# A nanobody on a helical face of TrkA

The surface covered by this nanobody lay on the RCK N-terminal domain of TrkA, a Trk system potassium uptake protein from Azorhizobium caulinodans. It was mostly helical, with leucines and aromatic rings alongside several basic and polar side chains. All structures and binding effects described here were computed, not measured.

Target sequence: AKRIIIGGGGNIGLYVAQELEKRNAAARIKVVESNRERAQAIAEGLSRSVVLHGDSLAREILDEAGVADSDTMIALTNDDRVNILSCLLAKQLGAQRILALVNEQGYAGFAHGLGIDAYV

Starting nanobody: EVQVVESGGGLVQPGGSLRLSCAASGFALSGFGNILGWYRQAPGNQHERVAIIIFGDNTTYPDSVKGRFTISRDNAKNTGYLQMNSLKSEDTAVYYCAAFRVGPPAVKYWGQGTQVTVSS

Here is the predicted structure of the unmutated complex.
Amino acid sequence: AKRIIIGGGGNIGLYVAQELEKRNAAARIKVVESNRERAQAIAEGLSRSVVLHGDSLAREILDEAGVADSDTMIALTNDDRVNILSCLLAKQLGAQRILALVNEQGYAGFAHGLGIDAYV
Amino acid sequence: EVQVVESGGGLVQPGGSLRLSCAASGFALSGFGNILGWYRQAPGNQHERVAIIIFGDNTTYPDSVKGRFTISRDNAKNTGYLQMNSLKSEDTAVYYCAAFRVGPPAVKYWGQGTQVTVSS
């Protein structure tokens, strides 16, 4: 079974989590969301995914999410800096693959040099 | 002006050790969004990432060097290091220090490289 950690529970993070739930019944999905109210709201929109309230740049939160045993960390916040750094922290903690959404065109090449699969 | 300058390369026998230094100016190697990396390029090959260090002294290495290479930094001297132990002939390459500021804007700074040759 695929173990997937999503950083950020905004519109994109929620959409991706919902699509993964629909497309892969065996996927184990956890979403890390720093805003408490949003974390509560998105939990209502997910059928199987676990939502953790916390900072994706906090080592203890990524440990709680199980990043060390994860197949993929996907960073989908609206902050390119957070997305890049949380992916790098996740990789150090043991994530096999790290993917990041980048909002600025210049960040894709930057992220690639750091071993991150970047998507605009 | 930001600069990173590598030093410490040289000729060494298999099994030996070298310590590379990366002196940074105009750029603080410490700092939340500042990343130091070491890369290498052998003739005919693409750049290979061999070590990354980020905030909290979190480090990442590819399997090819894990256990043999150690990245570190001395924030007071604004200098990064790559300790290379148990060197092999396949470690022969030009080694580059790279500093990354995640931004905004995202900016990369490369050194000019230092040659490491592992030969009998």
């Amino acid at each position: 079974a695929k173990r997937i950690i999503i950083g950020g529970g905004g519109n994109i993070g929620l959409y991706v989590a919902q699509e993964l739930e629909k497309r892969n019944a065996a996927a184990r999905i956890k979403v890390v969301e720093s805003n408490r109210e949003r974390a509560q709201a998105i939990a209502e929109g997910l059928s199987r995914s676990v939502v953790l309230h916390g900072d994706s740049l906090a080592r203890e939160i990524l440990d709680e999410a199980g990043v060390a045993d994860s197949d993929t960390m996907i960073a989908l916040t609206n902050d390119d800096r957070v997305n890049i750094l949380s992916c790098l922290l996740a990789k150090q903690l043991g994530a096999q693959r790290i993917l990041a959404l980048v909002n600025e065109q210049g960040y894709a090449g930057f992220a690639h040099g750091l071993g991150i699969d970047a998507y605009v | 002006e930001v600069q990173v300058v590598e030093s410490g390369g040289g000729l060494v026998q298999p099994g030996g050790s070298l310590r590379l230094s990366c002196a940074a100016s105009g750029f603080a190697l410490s700092g939340f969004g500042n990343i130091l990396g070491w890369y290498r390029q052998a003739p005919g090959n693409q750049h290979e990432r061999v070590a990354i260090i980020i905030f909290g002294d979190n480090t990442t290495y590819p399997d090819s060097v894990k256990g043999r290479f150690t990245i570190s930094r001395d924030n007071a001297k604004n200098t990064g290091y790559l300790q290379m132990n148990s060197l092999k002939s396949e470690d022969t390459a030009v080694y580059y220090c790279a500093a990354f500021r995640v931004g905004p804007p995202a900016v990369k700074y490369w050194g000019q490289g230092t040659q490491v040759t592992v030969s009998s």

Numbering runs sequentially along each chain, without an antibody scheme. Every swap was made in the binder, on the running best, initially the starting nanobody.

## 1. Phe55→Ile/Ala106→Val

Phe55 in CDR2 lay against target Leu57, Leu85 and Leu89, and Ala106 in CDR3 against target Tyr107 and Phe110. With both swaps in place, the candidate was predicted to bind far worse. It could not be placed reliably on the target, and neither swap could be singled out.

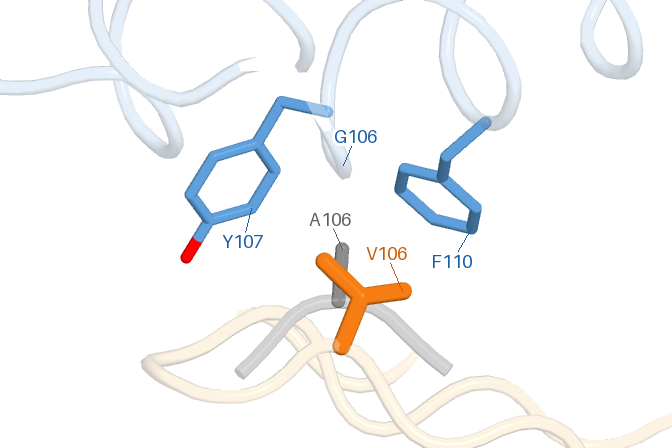
Ala106→Val, with the old side chain gray, the new one orange, and target Gly106, Tyr107 and Phe110 blue. Each close-up shows one of several predicted models, with close polar atoms joined by dashes; the text counts only contacts that most of the models share.

## 2. Gly103→Leu

Gly103 in CDR3 grazed target Arg81 and Tyr107. After the swap, predicted affinity was far lower. No dependable binding geometry emerged, but a bulky hydrophobic group may have been hard to accommodate here.

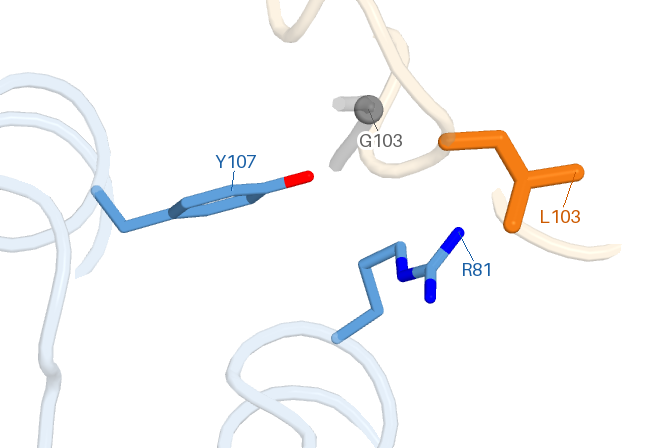
Gly103→Leu beside target Arg81 and Tyr107.

## 3. Val102→Tyr

Val102 in CDR3 nestled among target Arg81, Ile84, Leu85 and Phe110, its backbone hydrogen-bonded to target Tyr107. Modelling suggested that tyrosine severely hindered recognition. The binder's position became uncertain, perhaps because the ring was too large for this pocket.

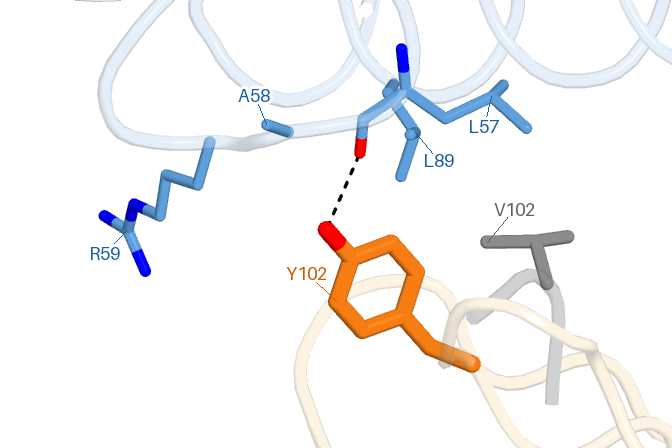
Val102→Tyr, with the old binder laid onto the new pose, near target Leu57, Ala58, Arg59 and Leu89.

## 4. Pro104→Leu

Pro104 in CDR3 only brushed target Tyr107. With leucine, the binder's predicted hold loosened greatly. The new side chain reached target Glu104 and binder Gly103 gained a backbone hydrogen bond, but CDR1 and CDR2 lost contacts with target Leu57, Leu88 and Leu89. Proline probably mattered by shaping the loop.

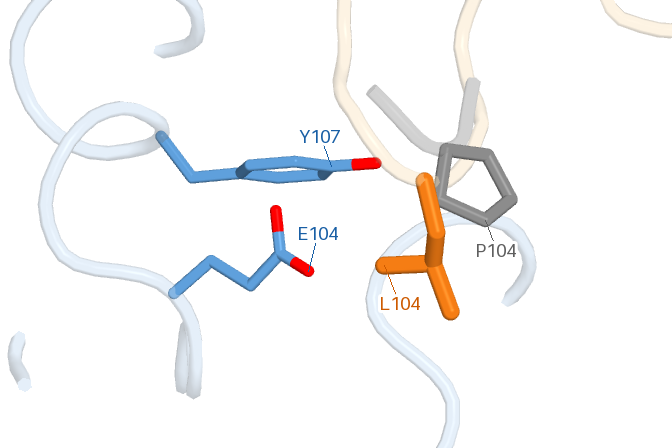
Pro104→Leu beside target Glu104 and Tyr107.

## 5. Phe100→Tyr/Val107→Tyr

In CDR3, Phe100 rested on target Phe110 and Leu114, while Val107 skimmed that same phenylalanine. When both tyrosines were introduced, the modelled complex was weaker. Each kept its predecessor's contacts, but binder Lys108 slipped off target Phe110. The added hydroxyls apparently found no target partner to repay any loss of water.

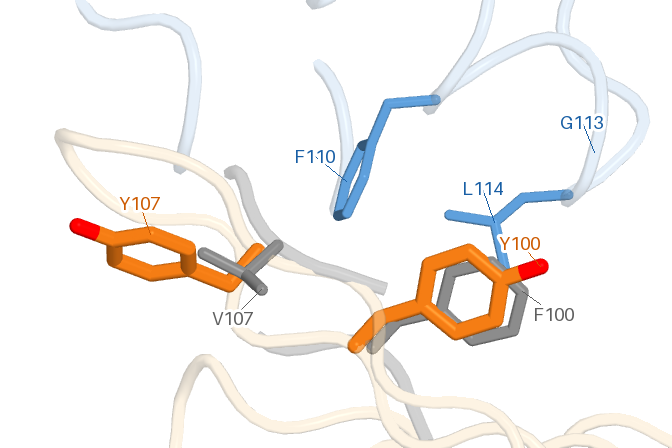
Phe100→Tyr/Val107→Tyr with target Phe110, Gly113 and Leu114.

## 6. Gly103→Asp

Gly103 lay at the fringe of target Arg81 and Tyr107. With aspartate in place, predicted binding was about the same, and the swap was not kept. A salt bridge formed with target Arg81, and binder Ile52 met target Leu114, while contacts with target Leu88 and Phe110 were lost elsewhere. Gains and losses may have cancelled.

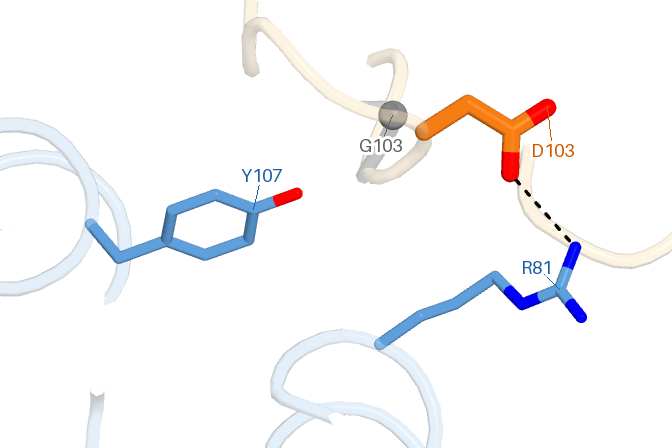
Gly103→Asp beside target Arg81 and Tyr107.

## 7. Lys108→His

Lys108 in CDR3 leaned on target Phe110. After the swap, computed affinity was slightly lower. Histidine hardly reached the ring, suggesting that lysine's long, flexible hydrocarbon stem covered it better.

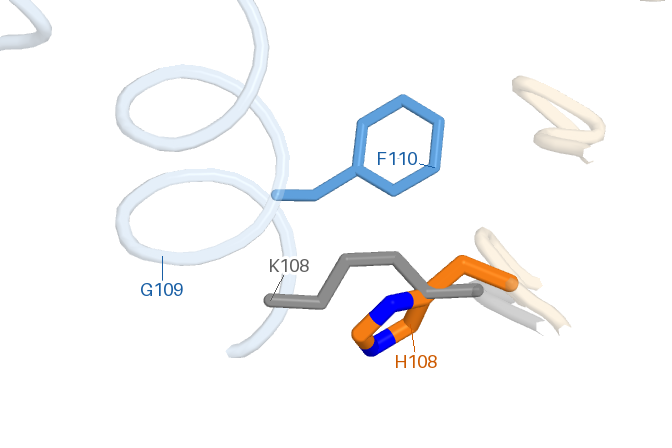
Lys108→His beside target Gly109 and Phe110.

## 8. Val102→Ile

Val102 occupied the pocket formed by target Arg81, Ile84, Leu85 and Phe110. Modelling suggested that isoleucine slightly enhanced recognition, and this candidate became the running best. The pocket contacts and backbone hydrogen bond persisted, although binder Phe55 lost target Leu57. One extra carbon probably filled the space a little better.

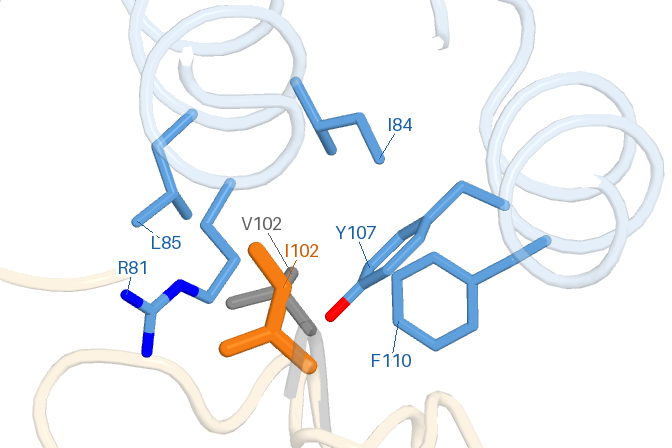
Val102→Ile among target Arg81, Ile84, Leu85, Tyr107 and Phe110.

## 9. Thr60→Asp

Thr60 in CDR2 lightly touched target Leu88, Lys91 and Gln92. With aspartate, the predicted hold loosened relative to the new running best. A salt bridge to target Lys91 appeared, but binder Ile35 lost target Leu85 and binder Ile54 lost target Leu89. The charge pair seemingly could not compensate for that hydrophobic packing.

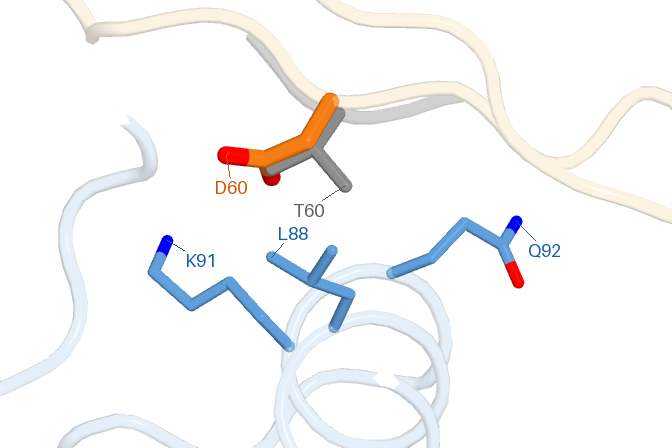
Thr60→Asp beside target Leu88, Lys91 and Gln92.

## 10. Ala106→Pro

Ala106 sat against target Tyr107 and Phe110. When proline was introduced, the modelled complex was tighter, and the swap joined Ile102 in the running best. Proline kept both contacts and added target Gly106. Its compact ring probably extended the packing while steadying CDR3.

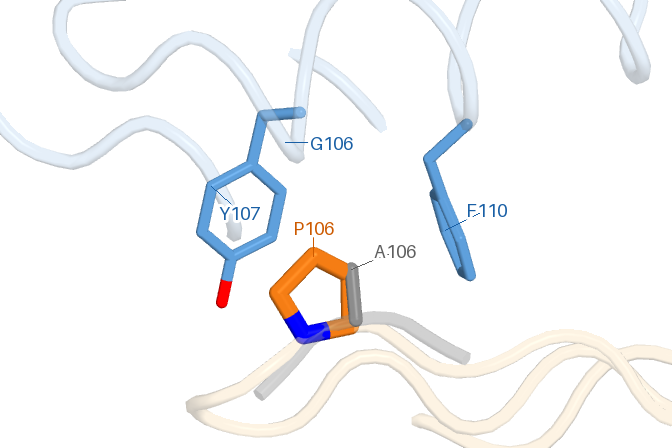
Ala106→Pro against target Gly106, Tyr107 and Phe110.

## 11. Ile54→Met/Pro104→Leu

Ile54 in CDR2 contacted target Leu88 and Leu89, and Pro104 now rested on target Arg81. With both swaps in place, the candidate was predicted to bind far worse. Methionine retained both leucines, whereas binder Leu104 left the arginine and scarcely met target Glu104. Losing proline was a plausible cause, given candidate 4, although methionine's share remained unknown.

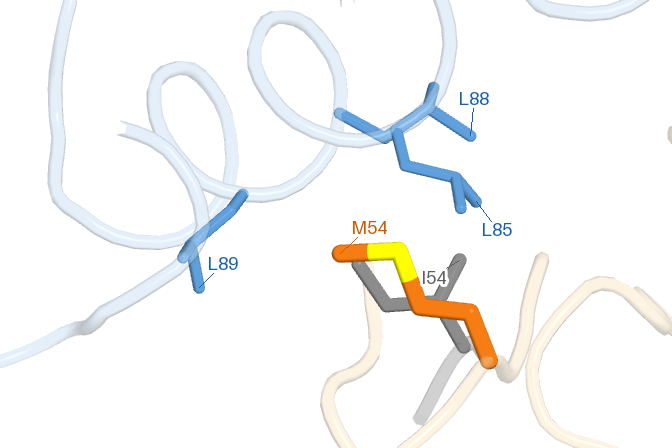
Ile54→Met beside target Leu85, Leu88 and Leu89.

## 12. Arg101→Trp/Pro104→Val

Arg101 in CDR3 grazed target Phe110, while Pro104 lay on target Arg81. After the swaps, predicted affinity was far lower. Tryptophan remained peripheral, valine only brushed target Glu104 and Tyr107, and binder Ile102 lost target Ile84. This again fitted a structural role for proline, without isolating it.

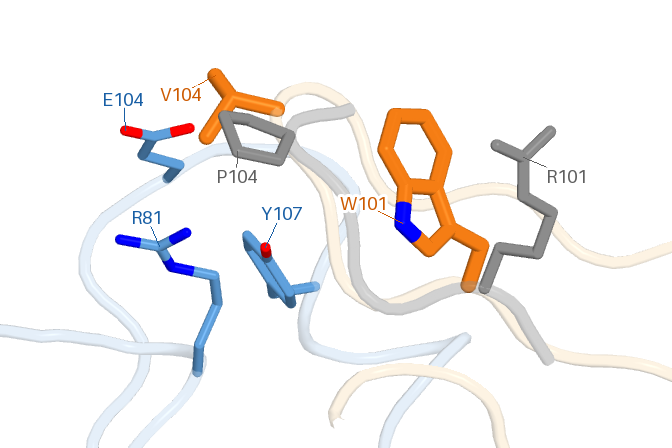
Arg101→Trp/Pro104→Val with target Arg81, Glu104 and Tyr107.

## 13. Phe55→Tyr/Ile102→Leu

Phe55 covered target Leu85 and Leu89, and Ile102 sat among target Arg81, Ile84, Leu85 and Phe110. Modelling suggested that the pair slightly enhanced recognition, and both entered the running best. Tyr55 gave up target Leu89 but lay against target Leu57 and hydrogen-bonded to its backbone, something phenylalanine's side chain could not offer. Leu102 exchanged target Ile84 for target Tyr107. Either swap could have supplied the gain.

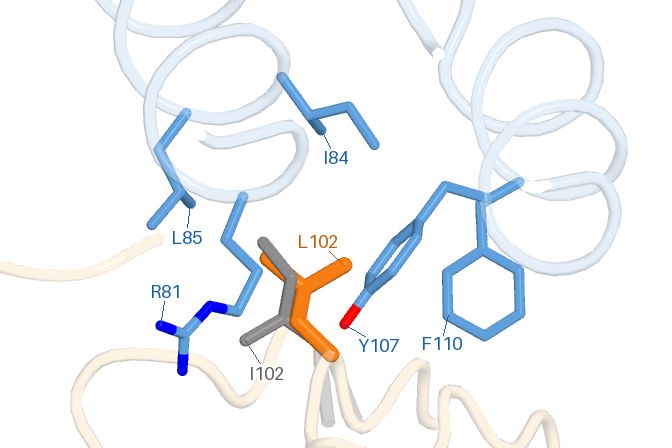
Ile102→Leu among target Arg81, Ile84, Leu85, Tyr107 and Phe110.

## 14. Leu102→Tyr/Val107→Met

Leu102 contacted target Arg81, Leu85, Tyr107 and Phe110, the last of which binder Val107 skimmed. With these swaps, the predicted hold loosened greatly. Methionine stayed marginal, while Tyr102 reached target Ile84 but lost target Phe110 and the backbone hydrogen bond to target Tyr107. As in candidate 3, the ring may have been too large.

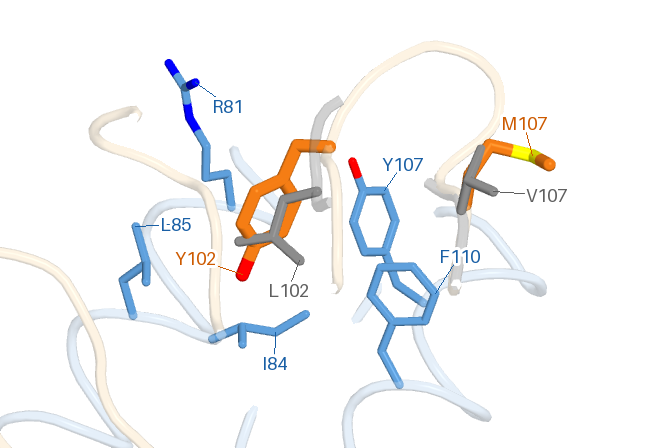
Leu102→Tyr/Val107→Met with target Arg81, Ile84, Leu85, Tyr107 and Phe110.

## 15. Thr59→His

Thr59 in CDR2 made only glancing contact with target Gln92. When histidine was introduced, the modelled complex was about as tight, and threonine was retained. Histidine was equally peripheral, so this side chain probably contributed little.

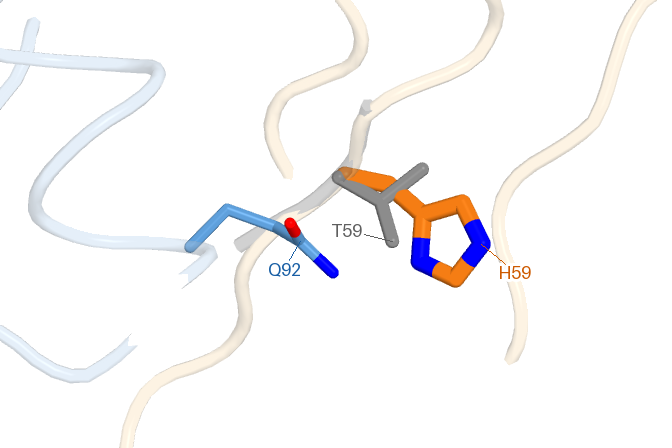
Thr59→His beside target Gln92.

## 16. Leu102→Ala/Gly103→Gln

Leu102 filled its pocket, and the Gly103 backbone now hydrogen-bonded to target Arg81. With both swaps in place, the candidate was predicted to bind far worse. Alanine kept its backbone bond to target Tyr107 but none of the packing, and glutamine lost the bond to the arginine. An emptied pocket and a disturbed loop could both have contributed.

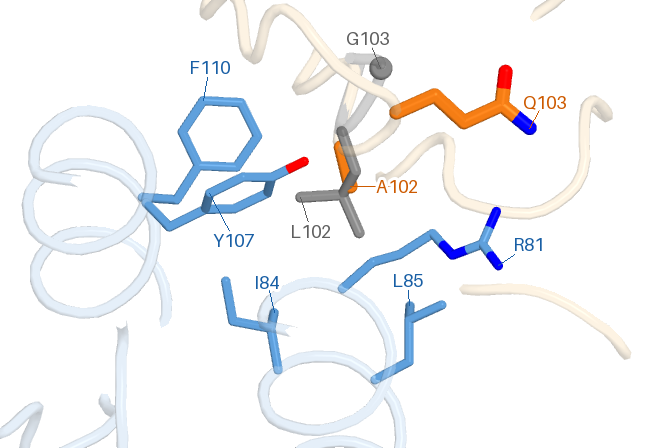
Leu102→Ala/Gly103→Gln with target Arg81, Ile84, Leu85, Tyr107 and Phe110.

## 17. Leu102→Val/Gly103→Asp

Both old residues engaged target Arg81, and Leu102 also met target Leu85, Tyr107 and Phe110. After the swaps, computed affinity was lower. Valine traded packing against target Tyr107 for Ile84, aspartate replaced glycine's backbone bond with a salt bridge to the arginine, and binder Lys108 left target Phe110. As aspartate had earlier been neutral, the cost may have come from the smaller valine or from losing that newer backbone bond.

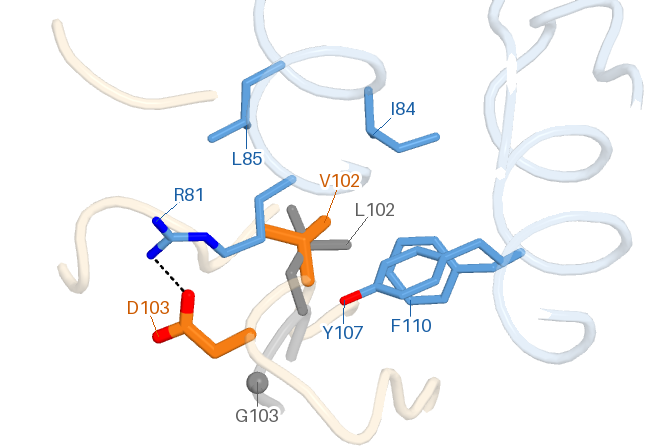
Leu102→Val/Gly103→Asp with target Arg81, Ile84, Leu85, Tyr107 and Phe110.

## What the surface asked of a binder

Candidate 13 was the overall best. It carried Phe55→Tyr/Val102→Leu/Ala106→Pro relative to the starting nanobody and was predicted to bind far better than that design.

Final sequence: EVQVVESGGGLVQPGGSLRLSCAASGFALSGFGNILGWYRQAPGNQHERVAIIIYGDNTTYPDSVKGRFTISRDNAKNTGYLQMNSLKSEDTAVYYCAAFRLGPPPVKYWGQGTQVTVSS

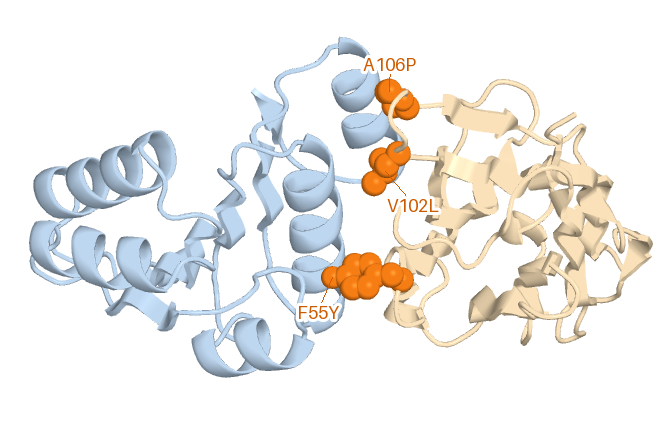
The final complex, with the target pale blue, the binder pale orange, and side chains differing from the start as orange spheres.

The predictions favored hydrophobic cover for the target's leucines and Phe110, supplied by binder Phe32, Ile35, Ile54, Tyr55 and Phe100, with help from Arg49 and Lys108. In CDR3 they preferred leucine or isoleucine at 102, proline at both 104 and 106, and glycine at 103, where aspartate was at best neutral. Hydrogen bonds complemented this packing, from binder Tyr39, Tyr55 and Asn58 to target Gly113, Leu57 and Arg59 respectively, and from the CDR3 backbone to target Arg81 and Tyr107.

The predictions disfavored tyrosine at binder position 102, leucine at 103 and the replacements tried for Pro104. Alanine at 102 was also suspect, though tested only in a pair. New salt bridges to target Arg81 or Lys91 brought no predicted gain, and each came with lost packing elsewhere.